The most distinctive feature of this site is an asparagine at the end of a helix, just before the chain turns into a loop. The target is a polyprotein from Peronosporaceae, perhaps only one domain of it, and the binder is an antibody Fv. Structures and binding effects here are all computed; nothing is measured in the lab.

Target sequence: MTPRLHEFKMDAGTAMAKHLNAFDELVVGIQKLGEPVDEARQLVVLLNSLPAEYELISSIIENAKDITLTEVKEKLLKECERL

Starting design: VH: QVQLVESGPGRVKPSQTLSLTCTVSGDSISDYLSTWNWIRQPAGKELEWIGRIYGSGRTRYNPSLKSRVTISVDRSKNEFSLTLNSVTAADTAVYFCGRAYRSNHFDYWGQGTLVTVSS VL: AIQMTQSPSTLSASVGDRVTITCRASQDIKKYLAWYQQKPGKAPKLLIYDASTLQSGVPTRFSGSGSGTEFTLTISSLQPDDFASYYCQQYLLHSTFGRGTKVEIK

Residues are numbered sequentially along each chain. The asparagine is N63, and in the starting model both chains reach it: heavy-chain S103 and N104, and light-chain Y32 and Y91. Around it lie two acidic residues, E55 and E62, a basic one, K65, and a greasier helical surface that includes A40, V44 and V45. The starting design meets that surface with heavy-chain Y32 and L33, and E55 with heavy-chain R60.

### Heavy-chain N104Y

The N104Y variant's affinity for the target is predicted to decrease. N104 sits in CDR-H3, where its side chain hydrogen-bonds E62 and its backbone hydrogen-bonds N63. The model cannot place Y104 reliably. Tyrosine is much larger and has no amide, which probably suits this polar spot poorly. The starting design remains the best design so far.

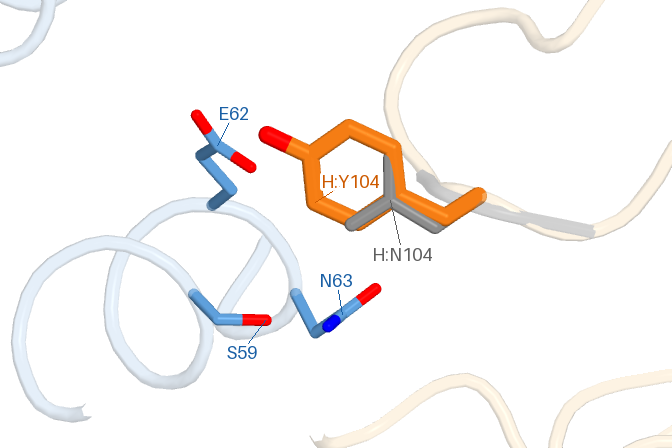
Heavy-chain N104Y laid onto the earlier design's pose, with the old side chain in gray, the new one in orange and target residues S59, E62 and N63 in blue. Only one of the repeated predictions is pictured each time, with dashes for its possible hydrogen bonds; the text counts only contacts that most of the models share.

### Heavy-chain L33M with N104E

In terms of predicted binding, L33M plus N104E is a step backward from the best design so far, and neither swap is kept. L33, in CDR-H1, packs on A40, while N104 bonds E62 and N63 as before. Neither new side chain settles into a dependable position. A negative glutamate near E62 likely meets repulsion, but the pair cannot show how much L33M contributes.

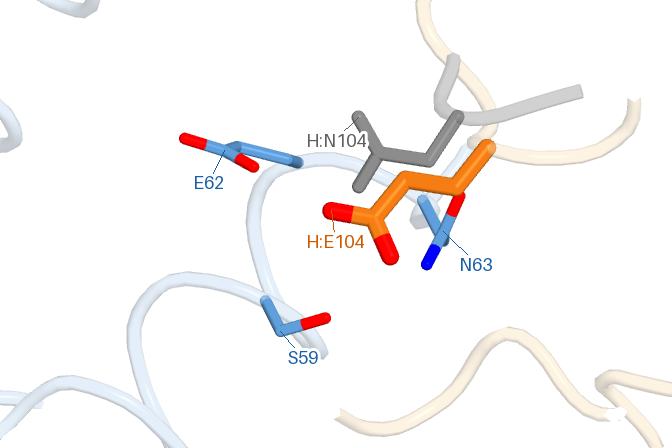
Heavy-chain N104E near target residues S59, E62 and N63.

### Heavy-chain R60S with N104Q

Looking at R60S together with N104Q, the predicted call is that they do nothing to binding. The best design so far stays as it is. R60, in CDR-H2, packs on E55 and forms a salt bridge with it, which serine cannot do. Glutamine keeps the amide of N104 on a longer side chain. Both new positions are uncertain in the model, so the contacts do not explain why losing the salt bridge costs nothing here.

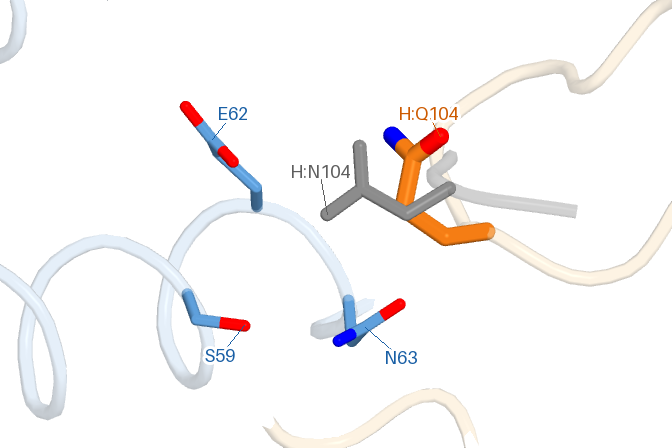
Heavy-chain N104Q near target residues S59, E62 and N63.

### Heavy-chain S56L

Binding affinity following S56L turns out higher, by prediction, and the swap is carried forward. S56 lies in CDR-H2 and hydrogen-bonds N48. L56 gives up that bond and packs on H6, V44, V45 and N48 instead, while the neighboring R58 loses a hydrogen bond to N48. The likely gain is hydrophobic: leucine covers the two valines, which serine is too small and polar to do well.

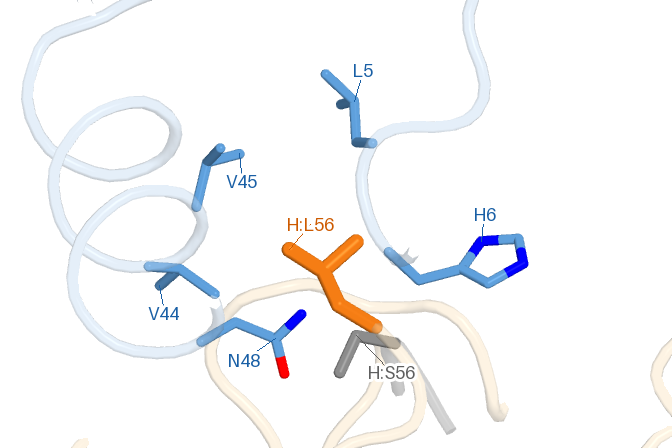
Heavy-chain S56L near target residues L5, H6, V44, V45 and N48.

### Heavy-chain R60Y

Also in CDR-H2, R60Y in the binder is predicted to weaken binding to the target, so R60 stays. The arginine's salt bridge with E55 goes, and Y60 has no trustworthy placement. Lost charge cannot be the whole story, since R60S loses it too, without a predicted penalty when paired with N104Q. Tyrosine's aromatic bulk may be an added burden.

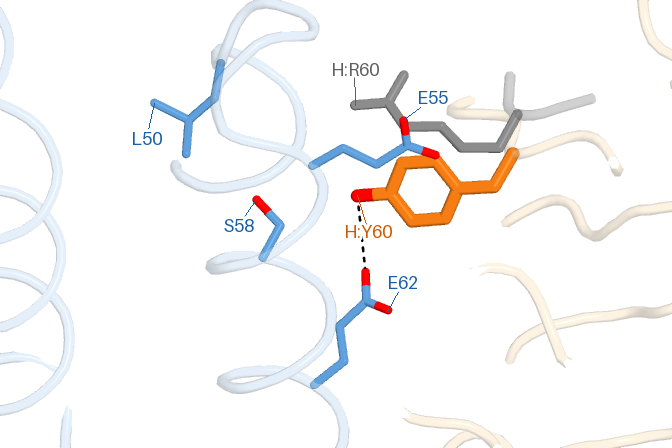
Heavy-chain R60Y near target residues L50, E55, S58 and E62.

### Heavy-chain S103Y with light-chain D50I

With S103Y in the heavy chain and D50I in the light chain, the variant's predicted affinity for the target decreases, and both swaps are dropped. In CDR-H3, S103 hydrogen-bonds N63, whereas Y103 packs against it. In CDR-L2, D50 forms a salt bridge with K65, and I50 makes no lasting contact. Losing the negative charge opposite a lysine is a plausible cost, though the pair leaves each swap's share unknown.

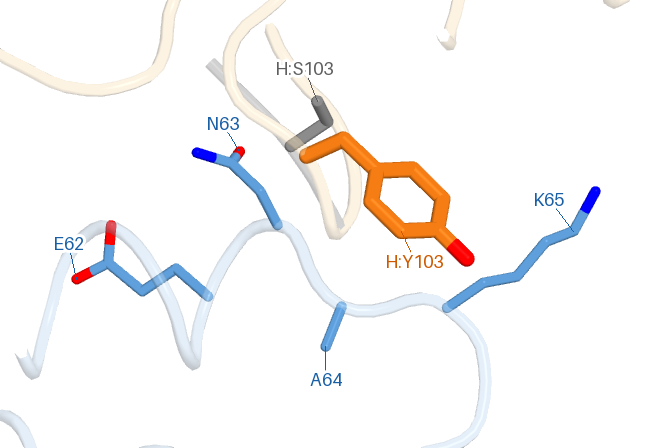
Heavy-chain S103Y near target residues E62, N63, A64 and K65.

### Light-chain L93I

In terms of binding, light-chain L93I is predicted to be neither a gain nor a loss relative to the best design so far, which stays unchanged. L93 sits in CDR-L3 and packs on E55; I93 packs on L56 instead. Heavy-chain R60 also loses its salt bridge with E55. The new hydrophobic contact may offset what is lost, as the two side chains are similar in size and greasiness.

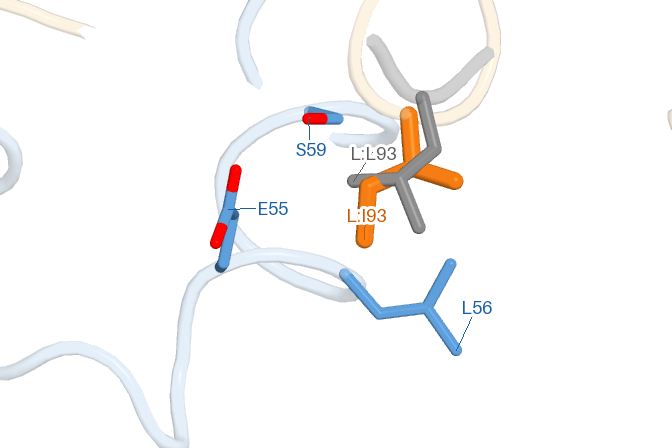
Light-chain L93I near target residues E55, L56 and S59.

### Heavy-chain L56N with G57Y

Looking at L56N alongside G57Y, the predicted call is reduced binding, and L56 and G57 are retained. Both positions are in CDR-H2. L56 packs on H6, V44, V45 and N48, but N56 only hydrogen-bonds N48. G57 touches nothing consistently, while Y57 packs on H6. Heavy-chain L33 gains packing on A40, and light-chain D50 loses its salt bridge with K65. Uncovering the valines probably hurts, though G57Y may contribute.

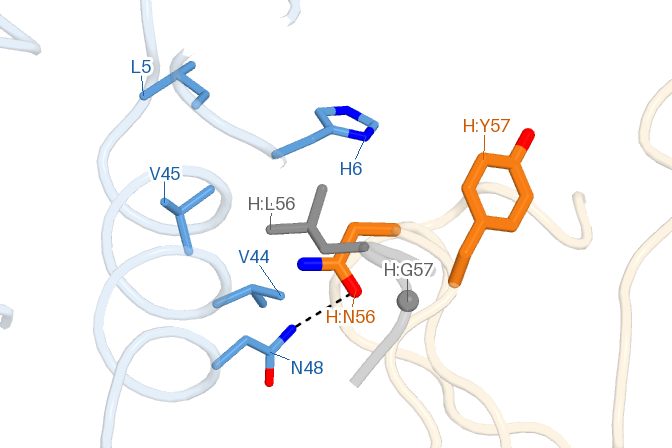
Heavy-chain L56N and G57Y near target residues L5, H6, V44, V45 and N48.

### Heavy-chain R102V

Binding affinity following R102V turns out far lower in the prediction, so R102 remains. This CDR-H3 arginine makes only light contact with E62, N63 and K65, and V102 cannot be placed with confidence. Valine removes a positive charge close to E62, which may matter, but such slight contacts do not fully explain so large a drop.

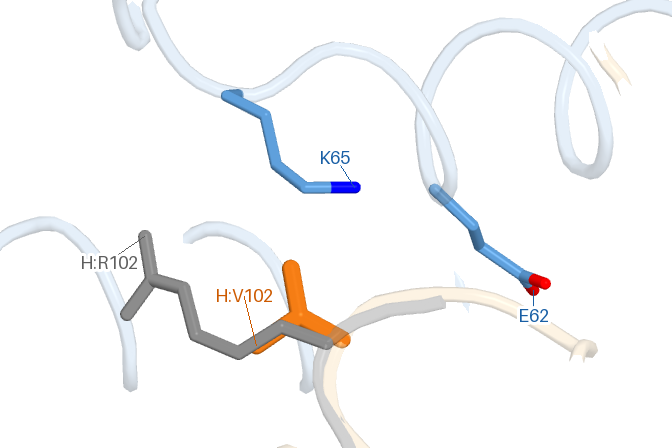
Heavy-chain R102V laid onto the earlier design's pose, near target residues E62 and K65.

### Heavy-chain Y32L with G55A

Y32L in CDR-H1 and G55A in CDR-H2, taken together, are predicted to strengthen binding to the target by a large margin. Both are carried forward. Y32 packs on L5, R41 and V44; L32 keeps R41 and V44. Neither G55 nor A55 has a steady contact. Nearby, L33 now packs on A40 and R41, and N104 gains a hydrogen bond to N63, while L56 loses V44, light-chain L92 loses L56 and light-chain L93 loses E55. The smaller leucine may let L33 sit closer, but the two swaps are not separated.

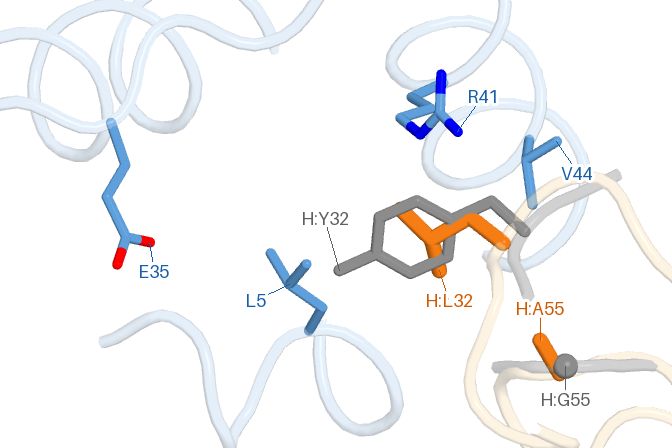
Heavy-chain Y32L and G55A near target residues L5, E35, R41 and V44.

### Heavy-chain L33I with L56I

The affinity of the variant carrying L33I and L56I is predicted to decrease, and both leucines stay. I33 still packs on A40 and R41. L56 packs on L5, H6, V45 and N48, but I56 keeps only H6 and N48. New packing by heavy-chain Y54 on N48, light-chain K30 on I60 and light-chain L93 on E55 does not make up the difference. Lost hydrophobic contact at position 56 is a likely cause, not an isolated one.

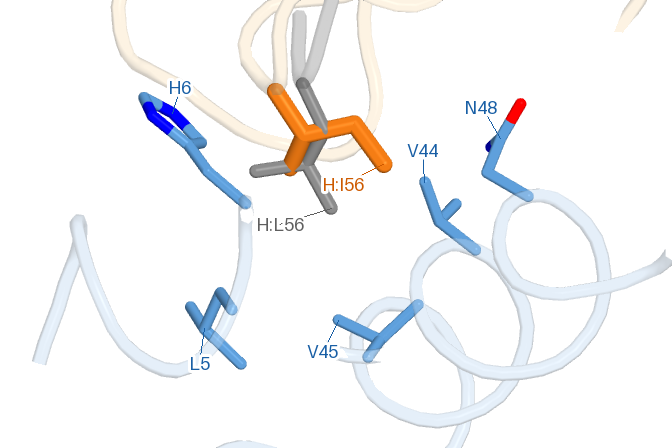
Heavy-chain L56I near target residues L5, H6, V44, V45 and N48.

### Heavy-chain L33M

In terms of predicted binding, L33M alone is a step backward from the best design so far, so L33 is kept. Leucine packs on A40 and R41; methionine packs on A40 and V44. L56 regains V44 and light-chain L93 regains E55, but N104 loses its hydrogen bond to N63. That lost polar contact may outweigh the added packing.

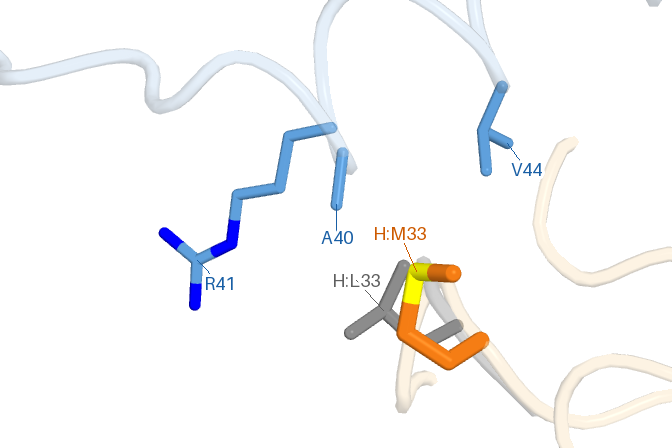
Heavy-chain L33M near target residues A40, R41 and V44.

### Heavy-chain R58L with light-chain Y32M

Looking at heavy-chain R58L with light-chain Y32M, the predicted call is enhanced binding, and both swaps are carried forward. In CDR-H2, R58 packs on N48, bonds the backbone of L47 and forms a salt bridge with E62; L58 keeps only the packing. In CDR-L1, Y32 packs on N63, while M32 reaches both N63 and I60. Heavy-chain Y54 gains N48 and light-chain L93 gains E55, though L56 loses N48. Added hydrophobic contact with I60 may help, but the credit cannot be divided.

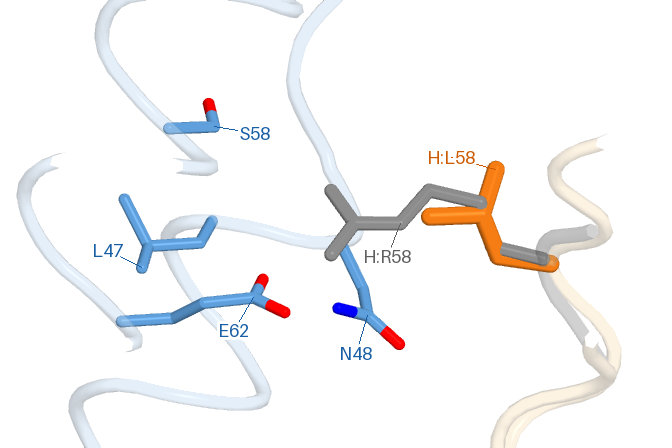
Heavy-chain R58L near target residues L47, N48, S58 and E62.

### Heavy-chain Y54M with light-chain L92I

Binding affinity following heavy-chain Y54M and light-chain L92I turns out lower, by prediction, and neither is kept. In CDR-H2, Y54 packs on N48 and E62 and hydrogen-bonds E62; M54 packs on N48 alone. In CDR-L3, I92 retains its backbone hydrogen bond to S59 and its packing on I60. Heavy-chain R52 and R60 gain salt bridges with E62, while N104 loses packing on N63. Methionine's inability to replace tyrosine's hydrogen bond is a reasonable suspect.

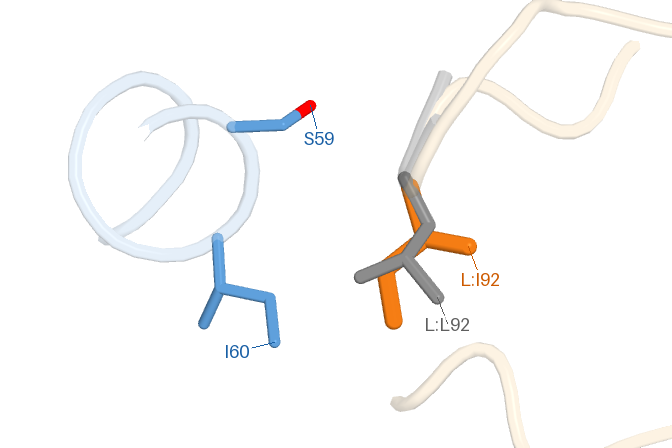
Light-chain L92I near target residues S59 and I60.

### Heavy-chain Y54Q

At the same CDR-H2 position, Y54Q in the binder is predicted to weaken binding to the target greatly, so Y54 stays. Q54 packs on N48 but loses E62 altogether. R52 and R60 again gain salt bridges with E62, and L56 gains N48 while losing L5; N104 loses packing on N63. Glutamine is polar but not aromatic, so it likely cannot replace tyrosine's combination of ring and hydroxyl.

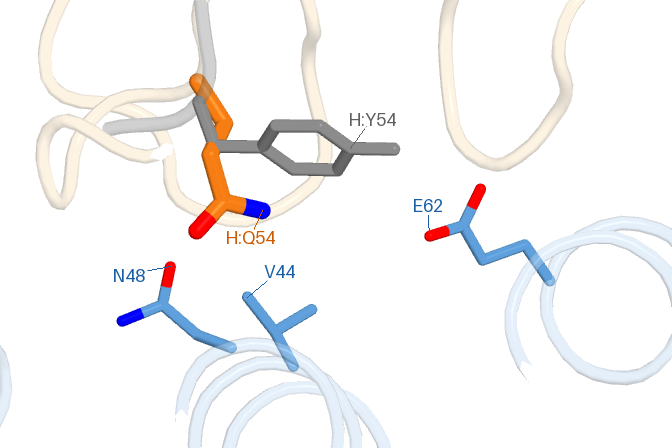
Heavy-chain Y54Q near target residues V44, N48 and E62.

### Heavy-chain H105Y with light-chain K30L

The predicted affinity of the variant with heavy-chain H105Y and light-chain K30L is maintained, and the best design so far does not change. H105, in CDR-H3, has no steady partner, and Y105 merely grazes K65. In CDR-L1, K30 and L30 alike have only a marginal contact with I60. Side chains this peripheral probably have little influence.

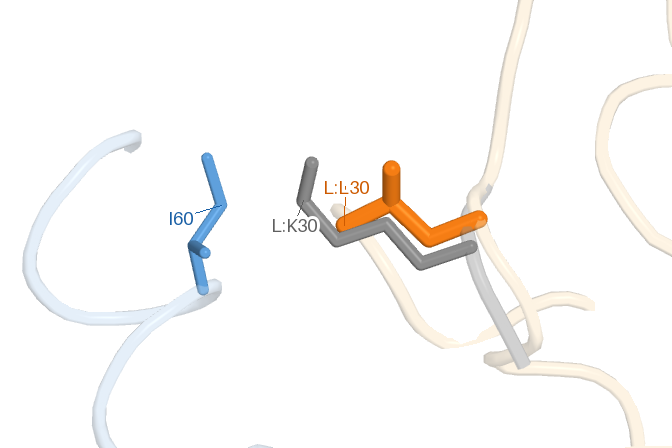
Light-chain K30L near target residue I60.

### The overall best

The best design overall carries heavy-chain Y32L, G55A, S56L and R58L and light-chain Y32M. It is predicted to bind far better than the starting design, with a confidently modelled interface.

Final design: VH: QVQLVESGPGRVKPSQTLSLTCTVSGDSISDLLSTWNWIRQPAGKELEWIGRIYALGLTRYNPSLKSRVTISVDRSKNEFSLTLNSVTAADTAVYFCGRAYRSNHFDYWGQGTLVTVSS VL: AIQMTQSPSTLSASVGDRVTITCRASQDIKKMLAWYQQKPGKAPKLLIYDASTLQSGVPTRFSGSGSGTEFTLTISSLQPDDFASYYCQQYLLHSTFGRGTKVEIK

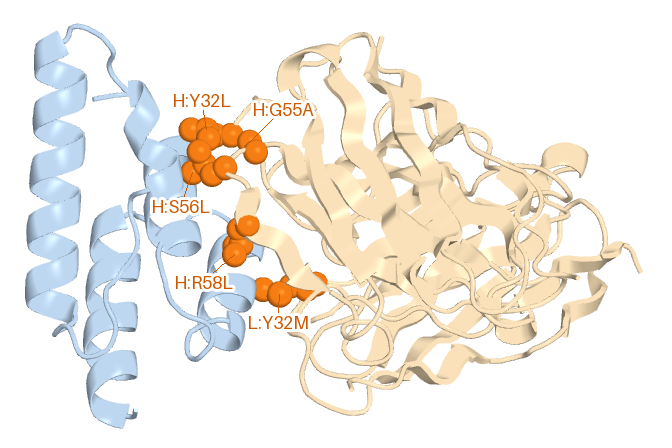
The whole final complex, with the target in pale blue, the binder in pale orange and side chains that differ from the start as orange spheres.

### What this target wants from a binder

The predictions favor a greasy heavy-chain surface over the helices, with polar and charged contacts around it. Leucine suits heavy-chain 56, where it covers L5, H6 and V45; serine does worse, as do asparagine and isoleucine, each tested alongside another swap. Leucine also suits heavy-chain 33, against A40 and R41, and methionine alone does worse there.

Heavy-chain 54 favors tyrosine, which both packs on N48 and E62 and hydrogen-bonds E62. Heavy-chain 104 favors a compact amide for E62 and N63: tyrosine is worse, glutamate is worse in a pair, and glutamine is tolerated in one. Arginine is strongly favored at heavy-chain 102, for reasons the contacts only partly show. At heavy-chain 60, arginine faces E55 well and tyrosine is best avoided, yet serine's neutral paired result leaves the need for a salt bridge in doubt.

In the light chain, D50 is a sensible match for K65, though its replacement was tested only with heavy-chain S103Y. Position 93 accepts leucine or isoleucine. Heavy-chain L32 with A55, and heavy-chain L58 with light-chain M32, are favored as pairs, with individual contributions unresolved. Above all, the predictions advise against uncovering the hydrophobic helix surface or giving up tyrosine's contact with E62.